# Reading a nanobody interface on a GlcG/HbpS family protein, one mutation at a time

The target is a GlcG/HbpS family heme-binding protein from Pseudomonadota, and the sequence below may be just one domain of it. The binder is a nanobody, a single antibody domain that grips mostly with three loops, CDR1, CDR2 and CDR3. Structures and outcomes alike are computed here: a model predicts each complex and judges its interface, and nothing has been measured.

Target sequence: MTYALDSSIAQKLIVCATGMAASEYARPICVAICDDNGFLVAFLREPKSPIRSIAIAQSKAYTAARMSVETAAFHERLLQERLQLGDFCDECLTSLPGGAPVHHHDGRVIGAIGVSGLTADQDQTIATGVSREWSRKIVG

Starting nanobody sequence: EVQLVESGGGLVQAGGSLRLFCAASGFTLSDYLIAWLRQAPGKRREWVALITTEGFALYADSVKDRFTISRDNAKNTVSLQMNSLKPEDTAIYFCARVYTGKLDLWGQGTQVTVSS

Residues are numbered sequentially along each chain as shown, not by an antibody scheme.

## The site on the target

The nanobody sits on two helical stretches of the target. One runs through K12, V15, C16, G19, M20 and S23 to E24, and offers small and greasy side chains with a charge at each end. The other includes V130, R132, E133, W134 and K137, and is much more charged. A nearby loop contributes A26, R27 and P28, with E46 close by.

In the starting model, CDR2 does most of the work. The binder's L50 and L58 pack against the greasy stretch, E54 forms a salt bridge with the target's K12, F56 lies against W134 and K137, and Y59 rests on E133. Beside CDR2, the framework residue W47 covers M20, S23 and E24, while D61 pairs with R132. CDR3 adds L103, against S23.

Each mutant below is built on the best design so far, the incumbent, and is compared with it. A mutant that ranks better becomes the next incumbent; otherwise the incumbent stays.

## CDR3 and the edge of CDR2

The first mutant carries L103F, in CDR3. It ranks worse than the starting design, which remains the incumbent. L103 packs against the target's S23, a small polar residue. With phenylalanine there, the model no longer settles on a binding arrangement it trusts, so no new contact can be read. One plausible reason is size: the larger ring may not fit where leucine does.

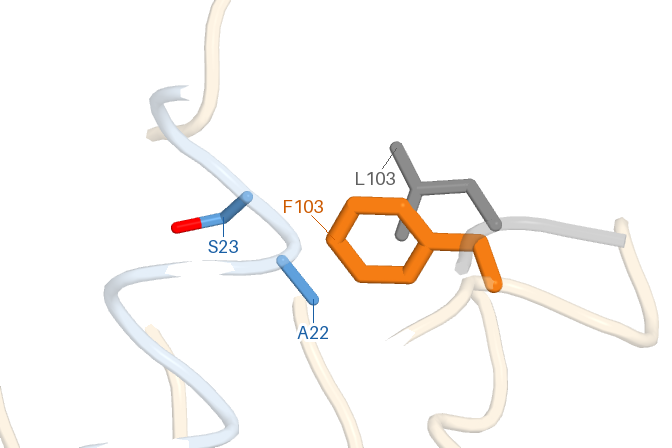
L103F in CDR3, near the target's A22 and S23, with the old side chain gray, the new one orange and the target's residues blue. These views use one predicted model apiece and draw its polar contacts as dashes; only those that persist from model to model count as bonds in the text.

The next mutant combines Y59N, at the end of CDR2, with G101A, in CDR3. The pair is predicted to be advantageous, and this mutant becomes the incumbent. Y59 had rested on the target's E133, whereas N59 only grazes it. G101 had made slight contact with A22 and E46, and A101 now packs against P28. The backbone of the binder's A57 also gains a hydrogen bond to K137. Alanine's small nonpolar side chain plausibly suits a proline, but the two mutations arrive together, so neither can be credited alone.

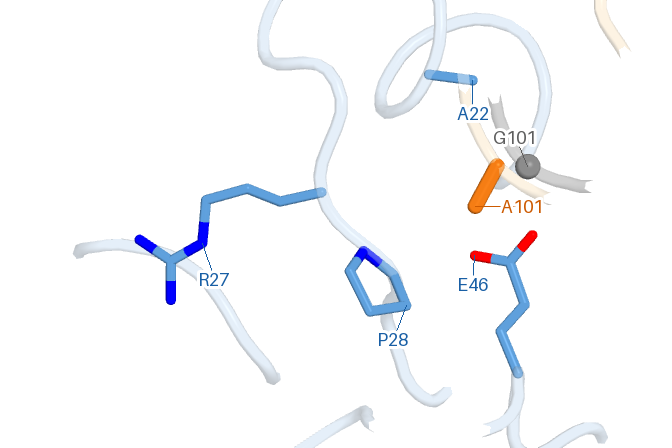
G101A in CDR3, near the target's A22, R27, P28 and E46.

V98Y changes a residue near the start of CDR3. By the model, this mutant is far less likely to bind, and the incumbent stays. V98 itself does little at the interface, touching A22 and S23 only lightly. Yet the tyrosine version has no reliable predicted pose. Bulk is the likeliest problem, since a large aromatic side chain replaces a compact one close to the target's surface.

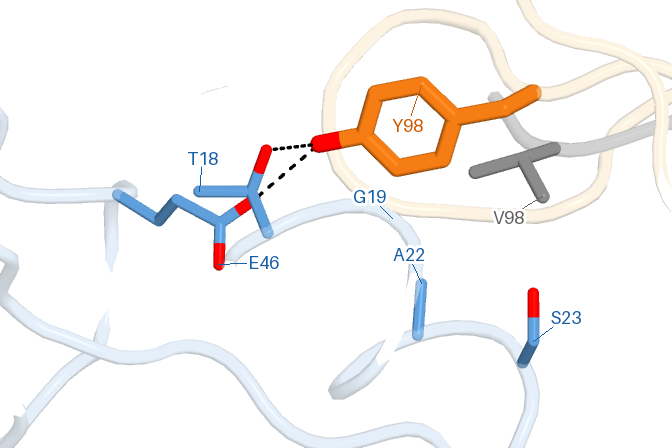
V98Y in CDR3, near the target's G19, A22, S23 and E46.

## The greasy center of CDR2

L58S turns to the middle of the interface. The model ranks it far worse, so it is not carried forward. In the incumbent, L58 packs on the target's M20, V130 and E133, linking the two helical stretches. Serine is smaller and polar, and probably cannot replace that greasy contact. The model finds no dependable arrangement for the mutant.

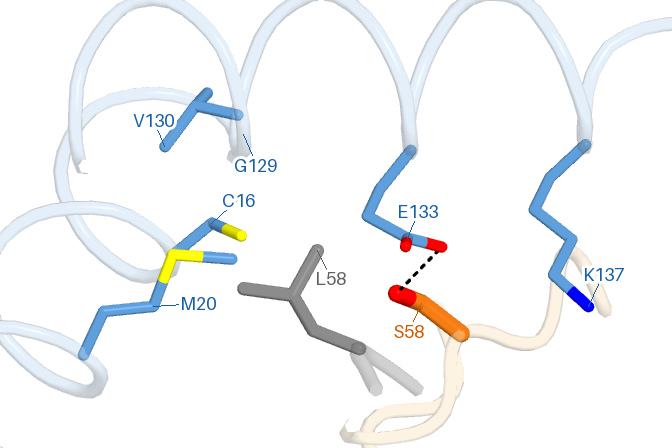
L58S in CDR2, near the target's C16, M20, V130 and E133.

The following mutant has two mutations in CDR2, L50N and L58A. Together they are predicted to be severely damaging, and the incumbent is unchanged. L50 packs on G19 and M20, next to the area L58 covers. Asparagine brings polarity to one position and alanine removes bulk from the other, so a loss of greasy surface is a reasonable explanation. Again the predicted pose is too uncertain to read contacts from, and the pair cannot show how much each mutation costs.

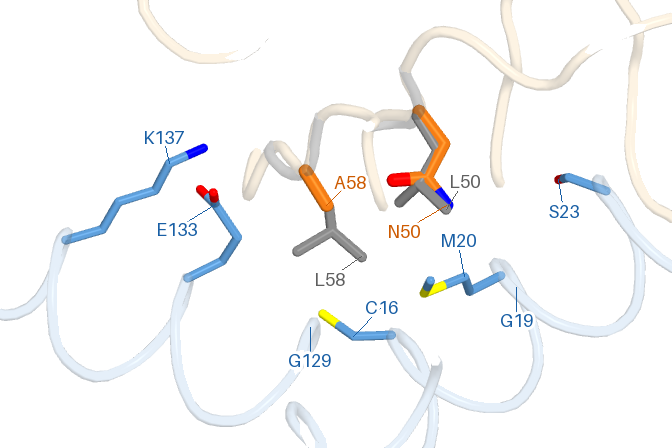
L50N and L58A, laid onto the earlier design's pose, near the target's C16, G19, M20 and E133.

## Along CDR2, from residue 52 to residue 59

T52I replaces a small, partly polar side chain with a greasier one. It ranks better and is carried forward. T52 had packed on the target's V15; I52 keeps that contact and adds C16. Nearby, the binder's L33 now packs on V15 as well, and the backbone of N59 hydrogen-bonds to E133. The likely reason is simple: isoleucine offers more nonpolar surface to a nonpolar part of the target.

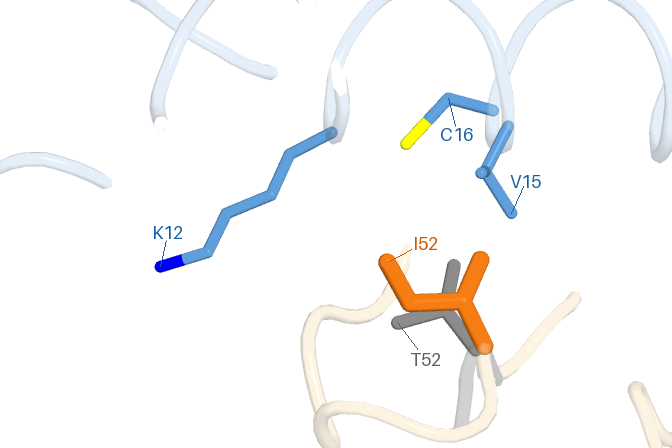
T52I in CDR2, near the target's K12, V15 and C16.

A57G removes a single methyl group. By the model, this mutant is more likely to bind, and it takes over as the incumbent. The contacts do not explain why. Residue 57 hydrogen-bonds to the target's K137 through its backbone both before and after, and L58 even loses its packing on V130. All that can be said is that the side chain at 57 seems dispensable.

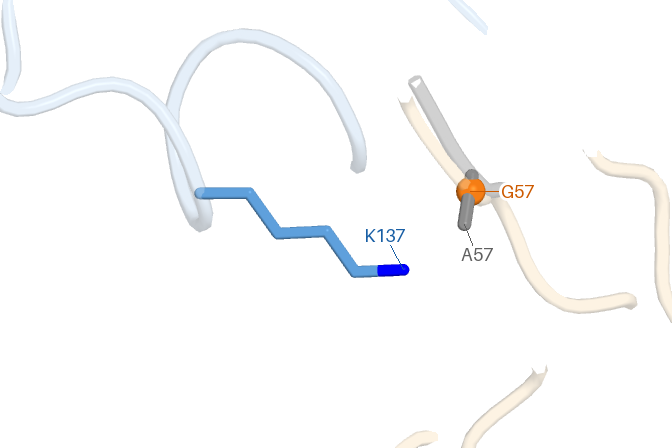
A57G in CDR2, near the target's K137.

N59I places a greasy side chain at the end of CDR2. The prediction is far worse, and the incumbent holds. N59's backbone had hydrogen-bonded to the target's E133; I59 loses that bond and merely skims the same residue. Farther along the loop, both I52 and E54 lose their packing on K12. A nonpolar side chain probably gains little beside charged residues such as E133.

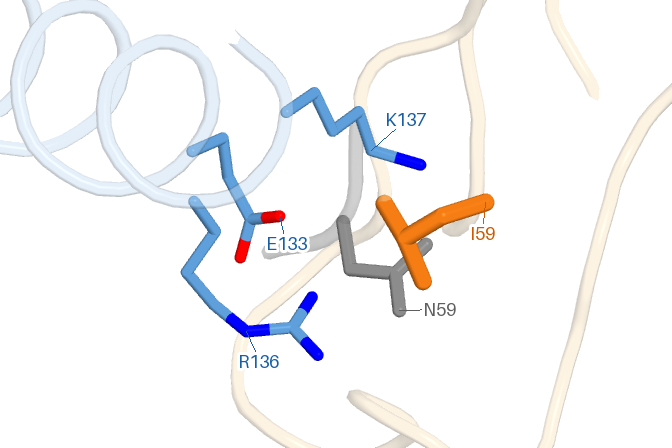
N59I in CDR2, near the target's E133, R136 and K137.

E54D keeps the negative charge but shortens the side chain. This mutant ranks better, and D54 joins the incumbent. E54 was packing on the target's K12 without a salt bridge in the latest model, although the starting model had shown one. D54 packs on K12 and forms the salt bridge. Opposite charges suit each other at either length, so the gain may come from the shorter acid pairing more readily here.

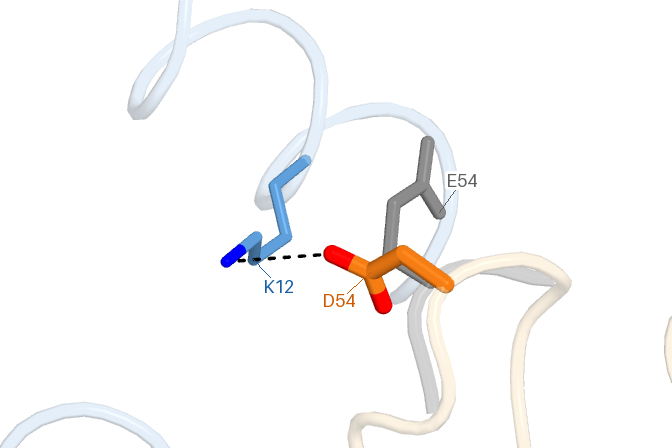
E54D in CDR2, near the target's K12.

N59Y puts back the tyrosine that the starting design had at this position. It ranks worse against the current incumbent, so asparagine stays. The backbone of N59 now hydrogen-bonds to both R132 and E133; with Y59 those bonds are gone, leaving faint contact with E133 and K137. The bulky ring may disturb the backbone's position. The result also suggests that Y59N helped when it arrived with G101A, though the rest of CDR2 has changed since then.

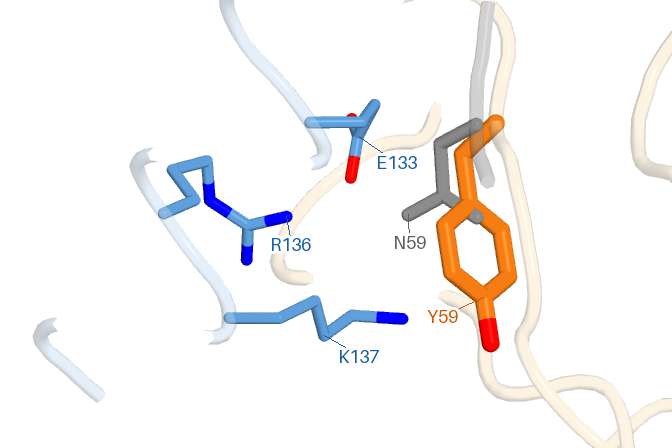
N59Y in CDR2, near the target's E133, R136 and K137.

## Residue 58 and its neighbors

L58Y tries a large aromatic side chain at the center. The model puts it far behind the incumbent, which remains in place. On its own contacts, Y58 looks respectable: it still packs on the target's C16 and E133, and its side chain gains a hydrogen bond to the backbone of K12. But the binder's I52 and F56 both lose their packing on C16. The larger residue may be crowding its neighbors out.

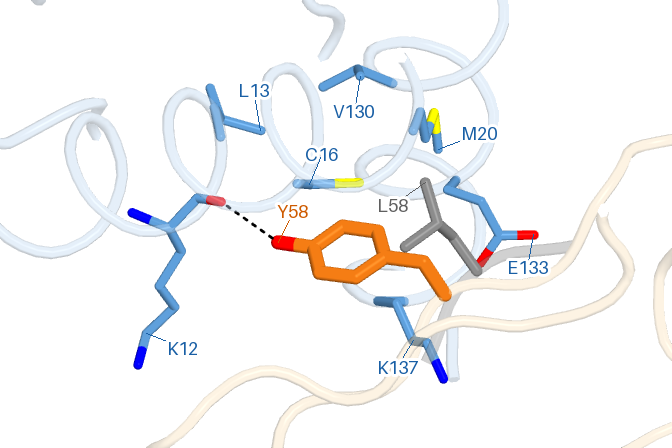
L58Y in CDR2, near the target's K12, C16, M20 and E133.

Another mutant pairs L58I, in CDR2, with A101W, in CDR3. The combination is predicted to be strongly damaging and is dropped. L58 packs on C16 and E133, and A101 on P28. For the mutant, the model offers no pose firm enough to interpret. Tryptophan is far larger than alanine and could easily clash, while isoleucine is as greasy as leucine but differently shaped. Which of the two does the harm is not resolved.

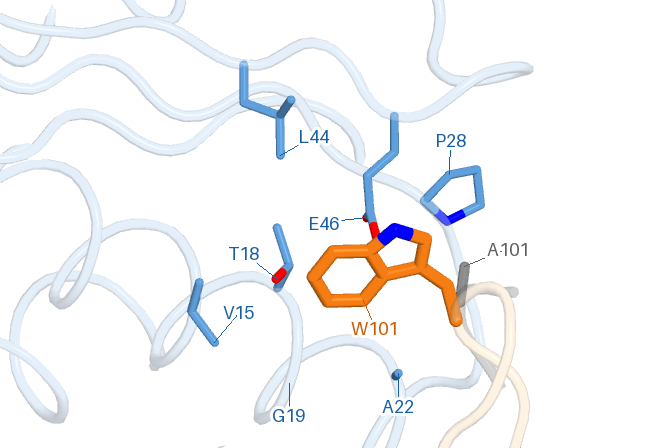
A101W in CDR3, laid onto the earlier design's pose, near the target's A22, P28, L44 and E46.

## CDR1 against V15

L33F enlarges the one CDR1 residue that packs on the target. It ranks worse, and leucine is kept. The contacts alone would not have predicted this: L33 packs on V15, and F33 keeps that contact while adding G19. Extra contact is evidently not enough, and the model gives no clear reason for the decline.

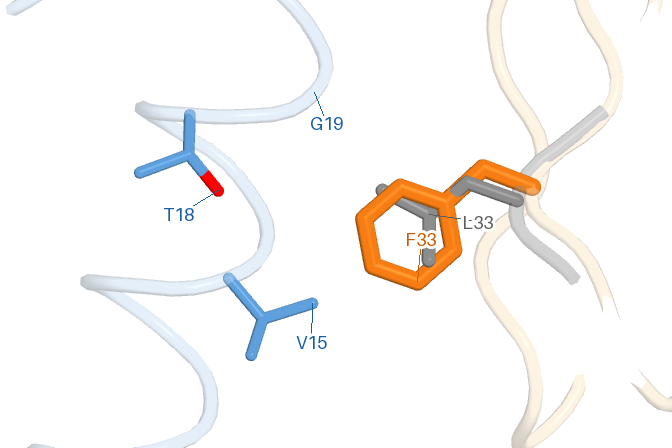
L33F in CDR1, near the target's V15, T18 and G19.

L33D puts a negative charge at the same position. This mutant is also less likely to bind, by the model, and the incumbent is unchanged. The packing on V15 shrinks to slight contact with V15 and G19. Here chemistry offers a reason: a charged side chain is a poor partner for nonpolar valine.

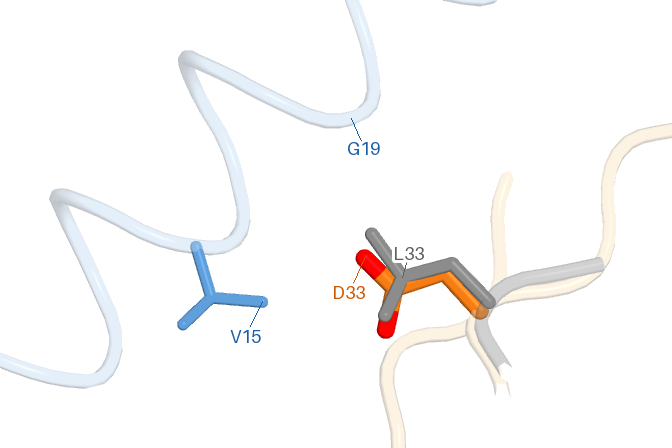
L33D in CDR1, near the target's V15 and G19.

## Residues 50 and 54

L50K brings a long, positively charged side chain to the greasy stretch. The predicted effect is heavily damaging, so L50 stays. Leucine packs on the target's G19 in the incumbent, and with lysine the model loses confidence in the pose altogether. Burying a charge against such a nonpolar surface is probably costly.

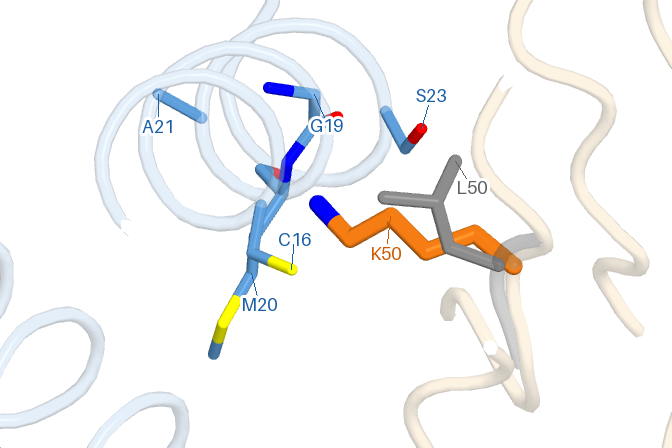
L50K in CDR2, laid onto the earlier design's pose, near the target's G19, M20 and S23.

D54W swaps the short acid for the largest aromatic side chain. It ranks far worse, and D54 is retained. W54 still packs on K12 and even reaches V15, but it has no charge with which to keep the salt bridge to K12. The backbone hydrogen bond from N59 to E133 disappears too. The lost charge pairing likely outweighs the added surface.

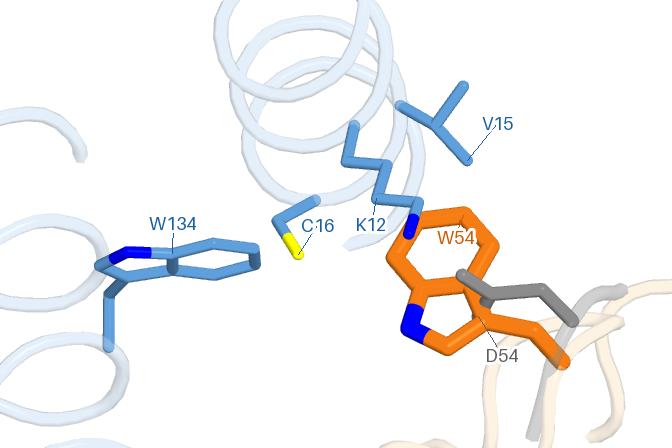
D54W in CDR2, near the target's K12, V15 and W134.

L50I is a subtle change, with the same atoms in a different branching. Even so, the mutant ranks worse and the incumbent stands. L50 packs on G19, while I50 packs on M20 instead, and the backbone of the binder's W47 loses its hydrogen bond to E24. Shape seems to matter here as well as greasiness.

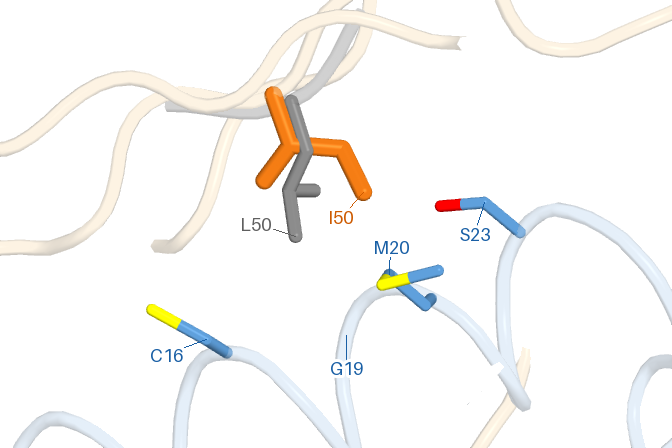
L50I in CDR2, near the target's G19, M20 and S23.

## The best design

The overall best is the mutant that took the lead with E54D. It carries T52I, E54D, A57G, Y59N and G101A, ranks far better than the starting design, and has a confidently predicted interface.

Final nanobody sequence: EVQLVESGGGLVQAGGSLRLFCAASGFTLSDYLIAWLRQAPGKRREWVALIITDGFGLNADSVKDRFTISRDNAKNTVSLQMNSLKPEDTAIYFCARVYTAKLDLWGQGTQVTVSS

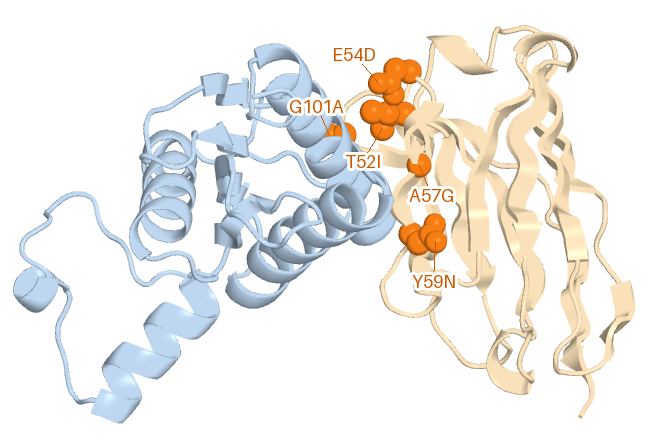
The whole final complex, with the target pale blue, the binder pale orange, and the side chains that differ from the start shown as orange spheres.

## What this target wants from a binder

The predictions favor a greasy core flanked by matched charges. Against V15, C16, G19 and M20, they favor leucine at 33, 50 and 58 and isoleucine at 52. These positions are particular about shape: phenylalanine ranks worse at 33, as does isoleucine at 50. At 58, serine and tyrosine each fail alone, while alanine and isoleucine were tried only alongside other mutations.

Around that core, charge matters. An acid at 54 suits K12, with aspartate ranking above glutamate. In the final model, D61 pairs with R132 and the framework's R44 with E24, though neither was varied. Near E133, asparagine at 59 ranks above both tyrosine and isoleucine, and its contribution comes through backbone hydrogen bonds. Glycine is favored at 57, for reasons the contacts leave open.

In CDR3, the predictions favor keeping V98 and L103 compact. Alanine at 101 sits well against P28, but its benefit was never separated from that of Y59N.

The things to avoid are charged or polar side chains facing the greasy stretch, and added aromatic bulk. Every mutant that introduced a larger aromatic residue ranked worse, even when it gained contacts. That is no case against the aromatics already present: W47 and F56 make broad contacts in the final model and were never changed.